Q: The target is ATP-dependent Clp protease adapter protein ClpS 2, from Alphaproteobacteria.

Target sequence: MPEITTKPRTKVKPQTERPKLYKVILINDDFTPREFVVTVLKGEFKLSEDQAHRIMITAHRRGVCVVAVFTKDVAETKATRATDAGKAKGYPLLFTTEPEE

Starting nanobody, numbered sequentially along the chain: QVQLQESGGGLVAAGGSLRLSCAASGNIAGINNMGWYRQAPGKERELVASISSGGITNYADSVKGRFTISRDNAKNTVYLAMASLKPEDTAVYYCAALQRLRLSGGPSGLTNYKYWGQGTQVTVSS

The predicted pose of the binder on its target:
């Protein structure tokens, strides 16, 4: 979970604000090889083999799967890096972001 | 909507060659990947070859060195040159295209649409 910071104050520290969180979502495409999807999930999102495989299968069956949740800037950076990893190989791999409720 | 029209299938002796074509028509803006899948009797549909709009190609291991995918962007057409054909290449071959469109603003507004051709039979006899 991302942390937030506040200015130091007297002994009473106010409650830190919670950053708005964003889902990173894998969109199925049927062109990107399954093993490559798993590799990207493990590498970019630090998932275990089993976690990555379950996410890949879910996206295949349902069209989409939530991969992870981060603060806005982190979610967008990771989604972009993961998408670009596929693009570099000629795959239409797509990770998107959207707010968590 | 995108329409995909395949041609070039048929019966060929083992060791022979065929060239498949797939032309895309309709609202073709945003097509970024095209490729060929095949489905043999009793088997799952599998990706054979794909090509990105930038020309990066990918192949199934079973066809590397025998099949070549190419793309004519001016005609919105992809080709699959199949050489050294084997009886195990017998299948219905389907052209596929991926279209990515922005339906709303922001990154979450991107959507992939998948299109399939009707399929063309390739039969390789012993």
């Amino acid at each position: 979970m991302p942390e937030i910071t506040t200015k130091p104050r007297t002994k009473v520290k106010p409650q830190t604000e919670r950053p708005k969180l964003y889902k990173v979502i894998l969109i199925n495409d049927d062109f990107t090889p399954r093993e490559f999807v798993v590799t990207v999930l493990k590498g970019e999102f630090k998932l275990s083999e089993d976690q990555a495989h379950r996410i890949m299968i879910t996206a295949h069956r349902r069209g989409v799967c939530v991969v992870a949740v981060f603060t806005k800037d982190v979610a967008e950076t990771k989604a972009t890096r993961a998408t670009d990893a596929g693009k570099a190989k000629g795959y239409p791999l797509l990770f998107t972001t959207e707010p968590e409720e | 909507q995108v329409q995909l029209q395949e041609s070039g299938g048929g019966l060929v002796a083992a060791g022979g060659s065929l060239r498949l074509s797939c032309a895309a028509s309709g609202n073709i803006a945003g097509i970024n990947n095209m490729g060929w899948y095949r489905q043999a009797p009793g088997k799952e549909r599998e990706l054979v070859a794909s090509i990105s709009s930038g020309g990066i190609t990918n192949y199934a291991d079973s066809v590397k060195g025998r099949f070549t995918i190419s793309r004519d962007n001016a005609k919105n057409t992809v080709y699959l040159a199949m050489a050294s054909l084997k009886p195990e290449d017998t299948a219905v071959y389907y052209c596929a295209a991926l279209q990515r469109l922005r339906l709303s603003g922001g990154p979450s507004g991107l959507t992939n649409y998948k299109y399939w051709g009707q399929g063309t039979q390739v039969t390789v006899s012993s």

A: All structures and binding outcomes here are computed predictions, not laboratory measurements.

Q: With the starting nanobody as the reference, what does I56R+N58E in CDR2 do?

A: It scores below the reference. Arg56 keeps Ile56's packing against target Lys89 and Gly90 and takes over Asn58's hydrogen bond to the Lys89 backbone, while Glu58 bonds to target Tyr91. However, binder Asn33 and Ser52 lose their contacts with target Gly90, which may outweigh the new bonds.

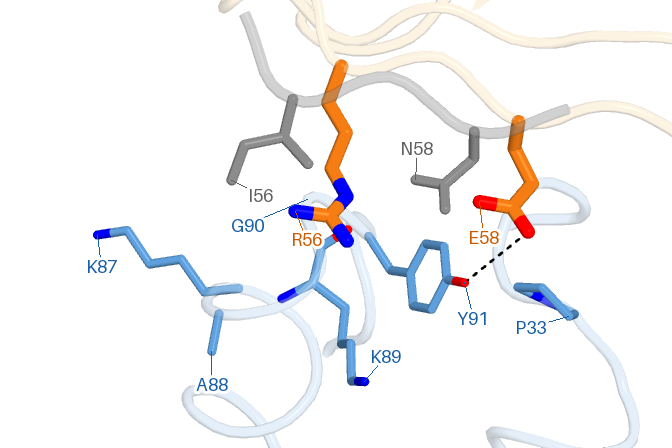
I56R+N58E beside target Lys89, Gly90 and Tyr91, with old side chains gray, new ones orange and target residues blue. These views use one predicted model apiece and draw its polar contacts as dashes; the description keeps to bonds found in a majority of the models.

Q: What about G35P+L110E, in CDR1 and CDR3?

A: This pair is predicted to diminish binding sharply. Binder Gly35 only grazes target Phe31, as binder Leu110 does target Leu94, yet the variant cannot be placed reliably. Proline may distort the backbone, or glutamate may sit poorly beside a hydrophobic residue.

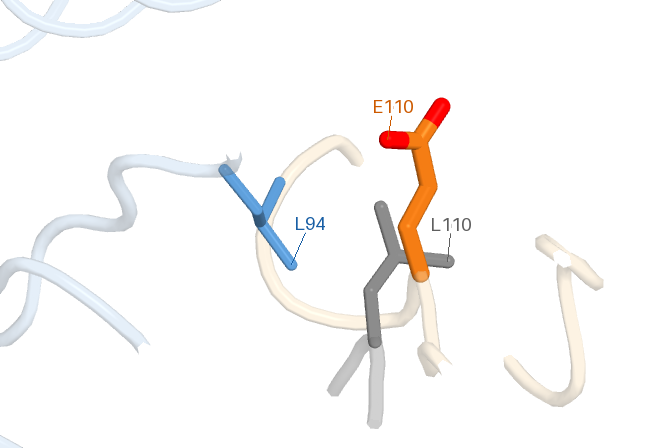
L110E beside target Leu94.

Q: How does R100Y+N112H in CDR3 fare?

A: It scores far below the reference. Binder Arg100 hydrogen-bonds to the backbone of target Pro92 and lies against target Leu94, while binder Asn112 makes only glancing contact. No dependable pose emerges, perhaps because a rigid ring cannot reproduce arginine's flexible reach.

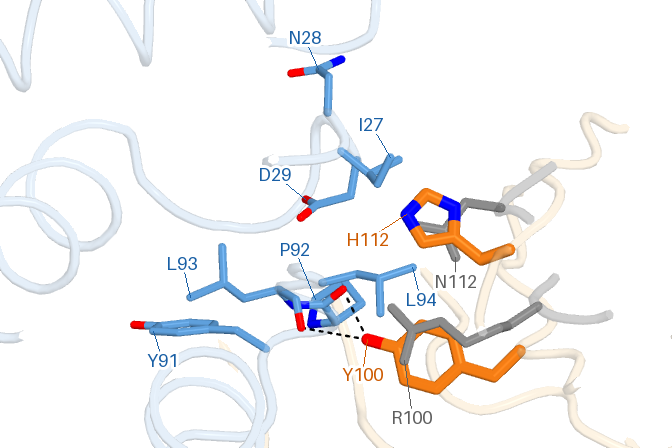
R100Y+N112H near target Asp29, Pro92 and Leu94.

Q: And G35Y+R100F?

A: Again the variant scores far below the reference, and its placement is uncertain. Phenylalanine's side chain cannot make Arg100's bond to the target backbone, and tyrosine adds bulk near target Phe31 where the binder has only glycine. Either could be responsible.

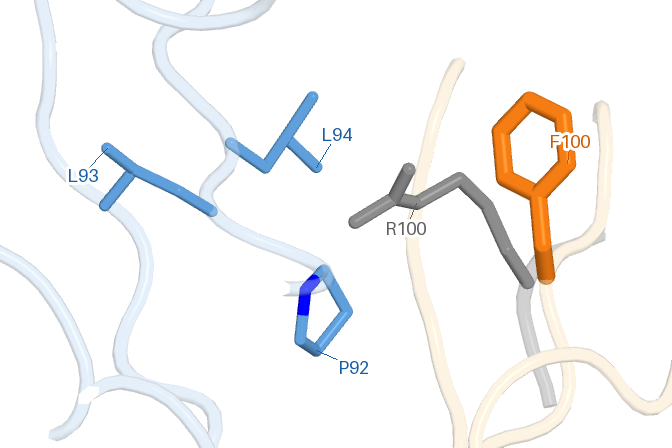
R100F laid onto the reference pose, near target Pro92, Leu93 and Leu94.

Q: What happens with L98I+K114Q in CDR3?

A: It is predicted to boost binding and becomes the reference. Ile98 retains leucine's packing against target Phe31 and Pro92, though not Asp29. Lys114's salt bridge to target Asp30 gives way to Gln114, which rests against that aspartate and hydrogen-bonds to both its side chain and backbone. Binder Tyr37 gains packing there too. A closer fit around Asp30 may explain the gain, but neither substitution is tested alone.

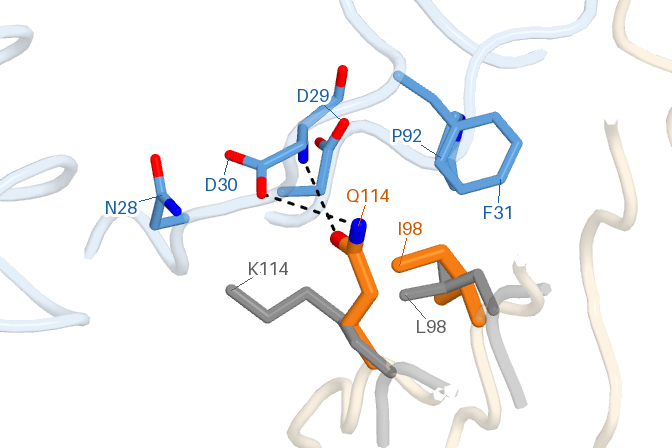
L98I+K114Q with target Asp29, Asp30, Phe31 and Pro92.

Q: Staying in CDR3, what does S108T+Q114Y do?

A: It scores far below the new reference. Binder Ser108 skims target Thr96 and Thr97, whereas Thr108 meets target Ala79. Tyr114 trades glutamine's hold on target Asp30 for contacts with target Asn28 and Asp29, and the binder's framework Leu47 comes off target Phe31. The new contacts apparently do not replace those at Asp30 and Phe31.

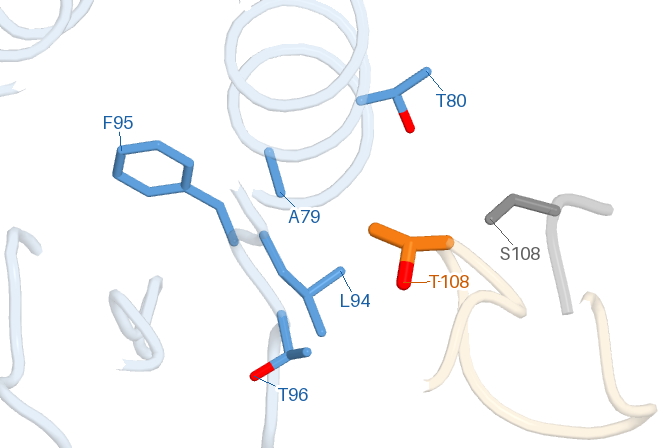
S108T near target Ala79 and Thr96, with the old binder laid onto the new pose.

Q: How about N33D+I98W, in CDR1 and CDR3?

A: These substitutions are predicted to diminish binding. Binder Asn33 and Ile98 both sit against target Phe31 and Pro92, and Asn33 bonds to the backbone of target Gly90. The variant docks differently, with both new residues against target Lys87 and Asp33 forming a salt bridge to it. The original patch may not accommodate the added charge or bulk.

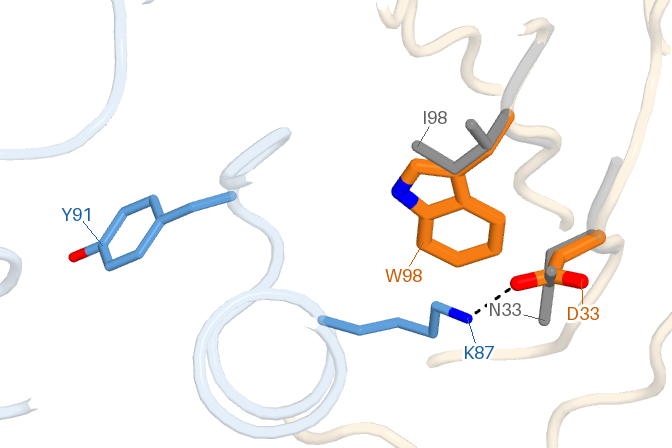
N33D+I98W near target Lys87 and Tyr91, with the old binder laid onto the new pose.

Q: What comes of S52K+N58L in CDR2?

A: The pair scores far below the reference. Binder Ser52 fits against target Gly90, and binder Asn58 bonds to the backbone of target Lys89. The variant has no trustworthy pose, but lysine could crowd a close contact, and leucine lacks asparagine's hydrogen-bonding amide.

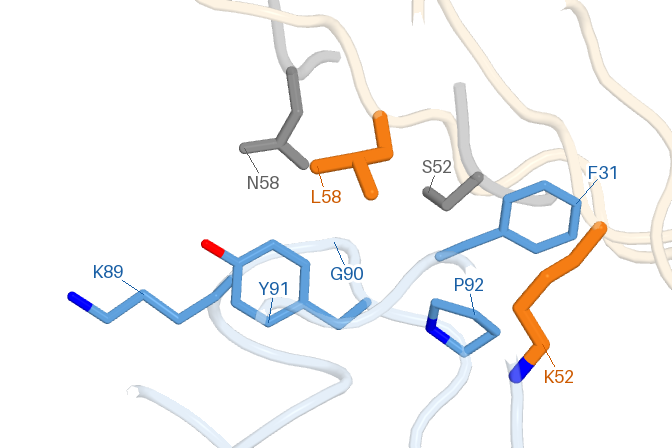
S52K+N58L beside target Lys89, Gly90 and Tyr91.

Q: And A97Y+G109R in CDR3?

A: This trial scores above the reference and replaces it. Binder Ala97 only brushes target Phe31, and Tyr97 has no lasting target contact. Unlike Gly109, Arg109 engages the target, bonding to its Thr97 backbone and lying against its Glu98. Binder Ser108 also gains packing against target Glu76 and a backbone-to-backbone bond with target Thr97. Better pairing with this strand is a plausible cause, though Tyr97 could help indirectly.

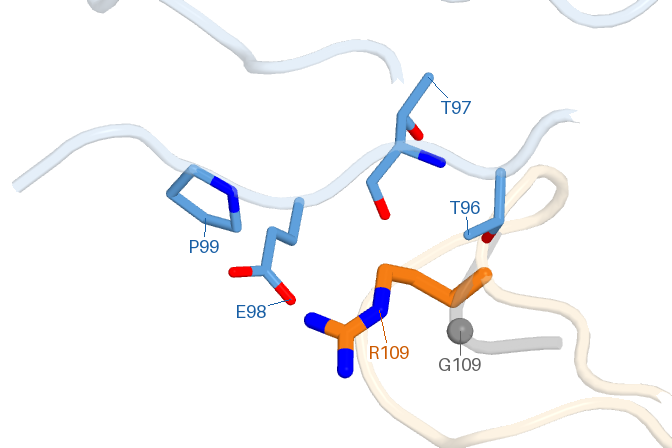
G109R beside target Thr96, Thr97 and Glu98.

Q: What does A96E+L110R do in the same loop?

A: It is predicted to diminish binding greatly. In the new reference, binder Ala96 touches target Phe31, while binder Leu110 rests on target Leu94 and makes a backbone hydrogen bond to target Thr96. The variant cannot be positioned with confidence, possibly because both substitutions put long, charged side chains at hydrophobic contacts.

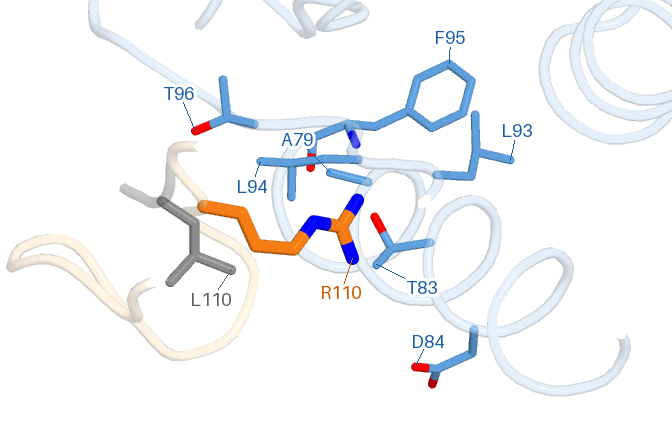
L110R laid onto the reference pose, near target Thr83, Leu94 and Thr96.

Q: How does G35N+R100L compare?

A: It scores far below the reference. Binder Arg100 now bonds to the backbones of target Pro92 and Leu93, which leucine's side chain cannot do. Asn35 also enlarges the binder's glycine site near target Phe31. Without a reliable pose, either explanation is an inference.

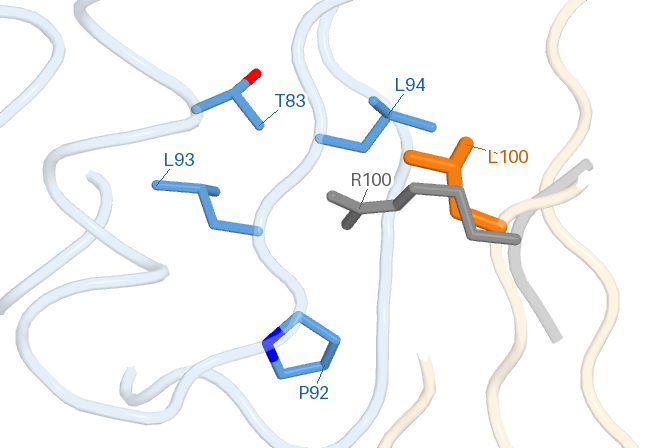
R100L laid onto the reference pose, near target Pro92, Leu93 and Leu94.

Q: What about N33A+M34I in CDR1?

A: Together they score below the reference. Ala33 still packs against target Phe31 and Pro92 but lacks asparagine's bond to the target Gly90 backbone, and binder position 34 stays peripheral. Binder Asn32 and Tyr37 gain packing, while binder Gln114 loses its bond to the target Asp30 backbone. The extra packing seems not to repay the lost hydrogen bonds.

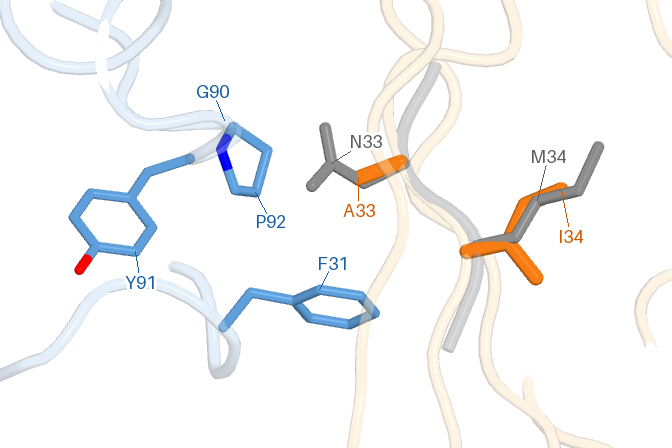
N33A+M34I beside target Phe31, Gly90 and Pro92.

Q: And R100I+N112I in CDR3?

A: This pair is predicted to diminish binding. Binder Arg100 and Asn112 both bond to the target Pro92 backbone and lean on target Leu94. Ile100 hardly reaches the target, while Ile112 packs against target Ile27 and Leu94 without a hydrogen bond. Binder Tyr37 gains packing on target Phe31, but binder Ser108 loses it on target Thr97. This loop appears to need polar partners as well as hydrophobic cover.

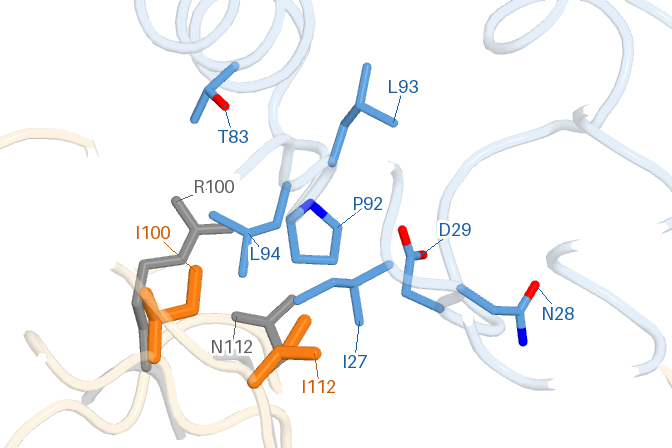
R100I+N112I with target Ile27, Pro92, Leu93 and Leu94.

Q: What is the outcome of I56E+N58I in CDR2?

A: It scores far below the reference. Glu56 loses isoleucine's packing against target Lys89 and Gly90, and Ile58 touches target Tyr91 instead of bonding to the Lys89 backbone. Binder Ser108 also loses its bond and packing with target Thr97, suggesting that the disturbance spreads across the interface.

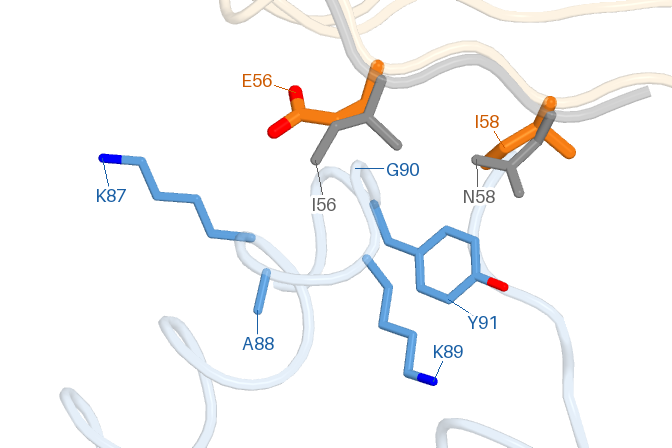
I56E+N58I near target Lys87, Lys89, Gly90 and Tyr91.

Q: How does I56T+L110E fare?

A: The substitutions are predicted to diminish binding steeply. The pose shifts, taking binder position 56 from target Lys89 and Gly90 to faint contact with target Glu76. Glu110 keeps none of leucine's contacts with target Leu94 and Thr96, and binder Asn58 and Ser108 lose hydrogen bonds. Every charged residue tried at 110 accompanies a large drop, although always alongside another substitution.

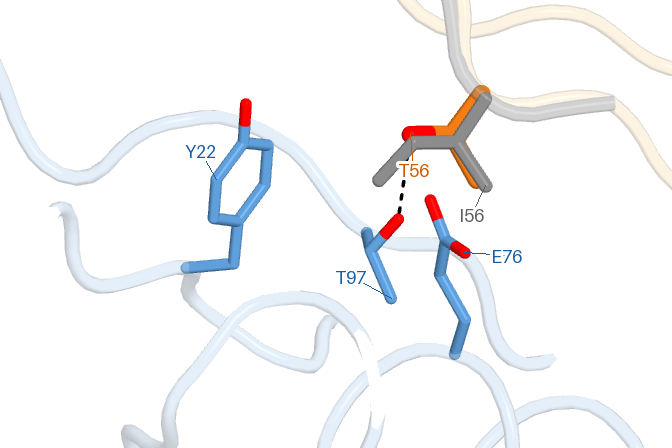
I56T near target Tyr22, Glu76 and Thr97, with the old binder laid onto the new pose.

Q: What does N33D+R100S do?

A: It scores far below the reference, with no convincing pose. Binder Asn33 and Arg100 bond to the target backbone at Gly90, Pro92 and Leu93. Aspartate lacks asparagine's hydrogen-bond donor and serine is much shorter than arginine, so both attachments may be lost.

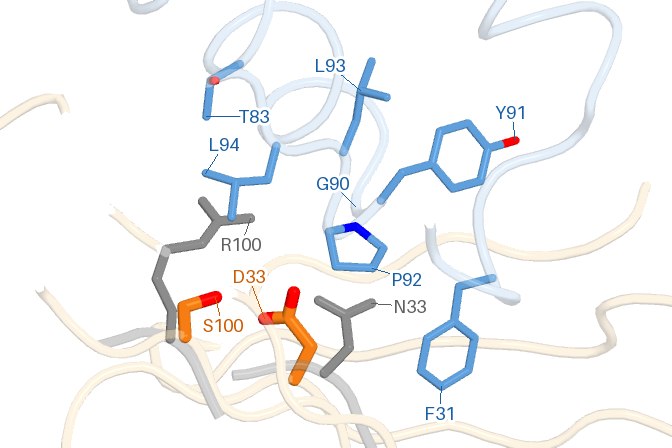
N33D+R100S near target Phe31, Gly90, Pro92 and Leu93.

Q: Which design is best overall?

A: The one carrying A97Y+L98I+G109R+K114Q, which scores far above the starting nanobody and has a confidently predicted interface.

Its sequence: QVQLQESGGGLVAAGGSLRLSCAASGNIAGINNMGWYRQAPGKERELVASISSGGITNYADSVKGRFTISRDNAKNTVYLAMASLKPEDTAVYYCAYIQRLRLSGGPSRLTNYQYWGQGTQVTVSS

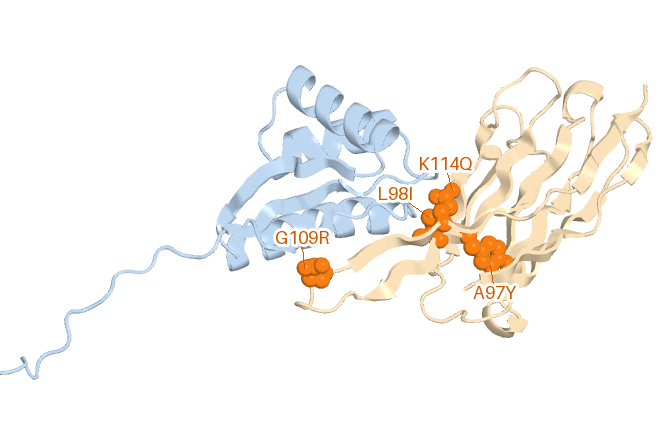
The final complex, with the target pale blue, the binder pale orange and the side chains of A97Y+L98I+G109R+K114Q as orange spheres.

Q: What does this target want from a binder?

A: The predictions favor hydrogen bonds to its exposed backbone. Binder Asn33, Asn58, Arg100 and Asn112 supply them from target Lys89 to Leu93, using amides and a long arginine. Binder Tyr37 and Gln114 hold target Asp30, while binder Ser108, Arg109 and Leu110 run along the target strand from Thr96 to Glu98.

Around these bonds, the predictions favor compact, uncharged packing: binder Leu47, Ser50, Ala96 and Ile98 against target Phe31, binder Ser52 and Ile56 against target Gly90, and binder Leu110 against target Leu94.

On the binder, they argue against replacing Arg100 or the asparagines at 33 and 58, enlarging Gly35, placing large rings at 98 or 114, and adding charge at 52, 56, 96 or 110. Because every trial pairs substitutions, these preferences for single positions remain inferences. The favored designs keep the existing backbone bonds and add more at target Asp30 and Thr97.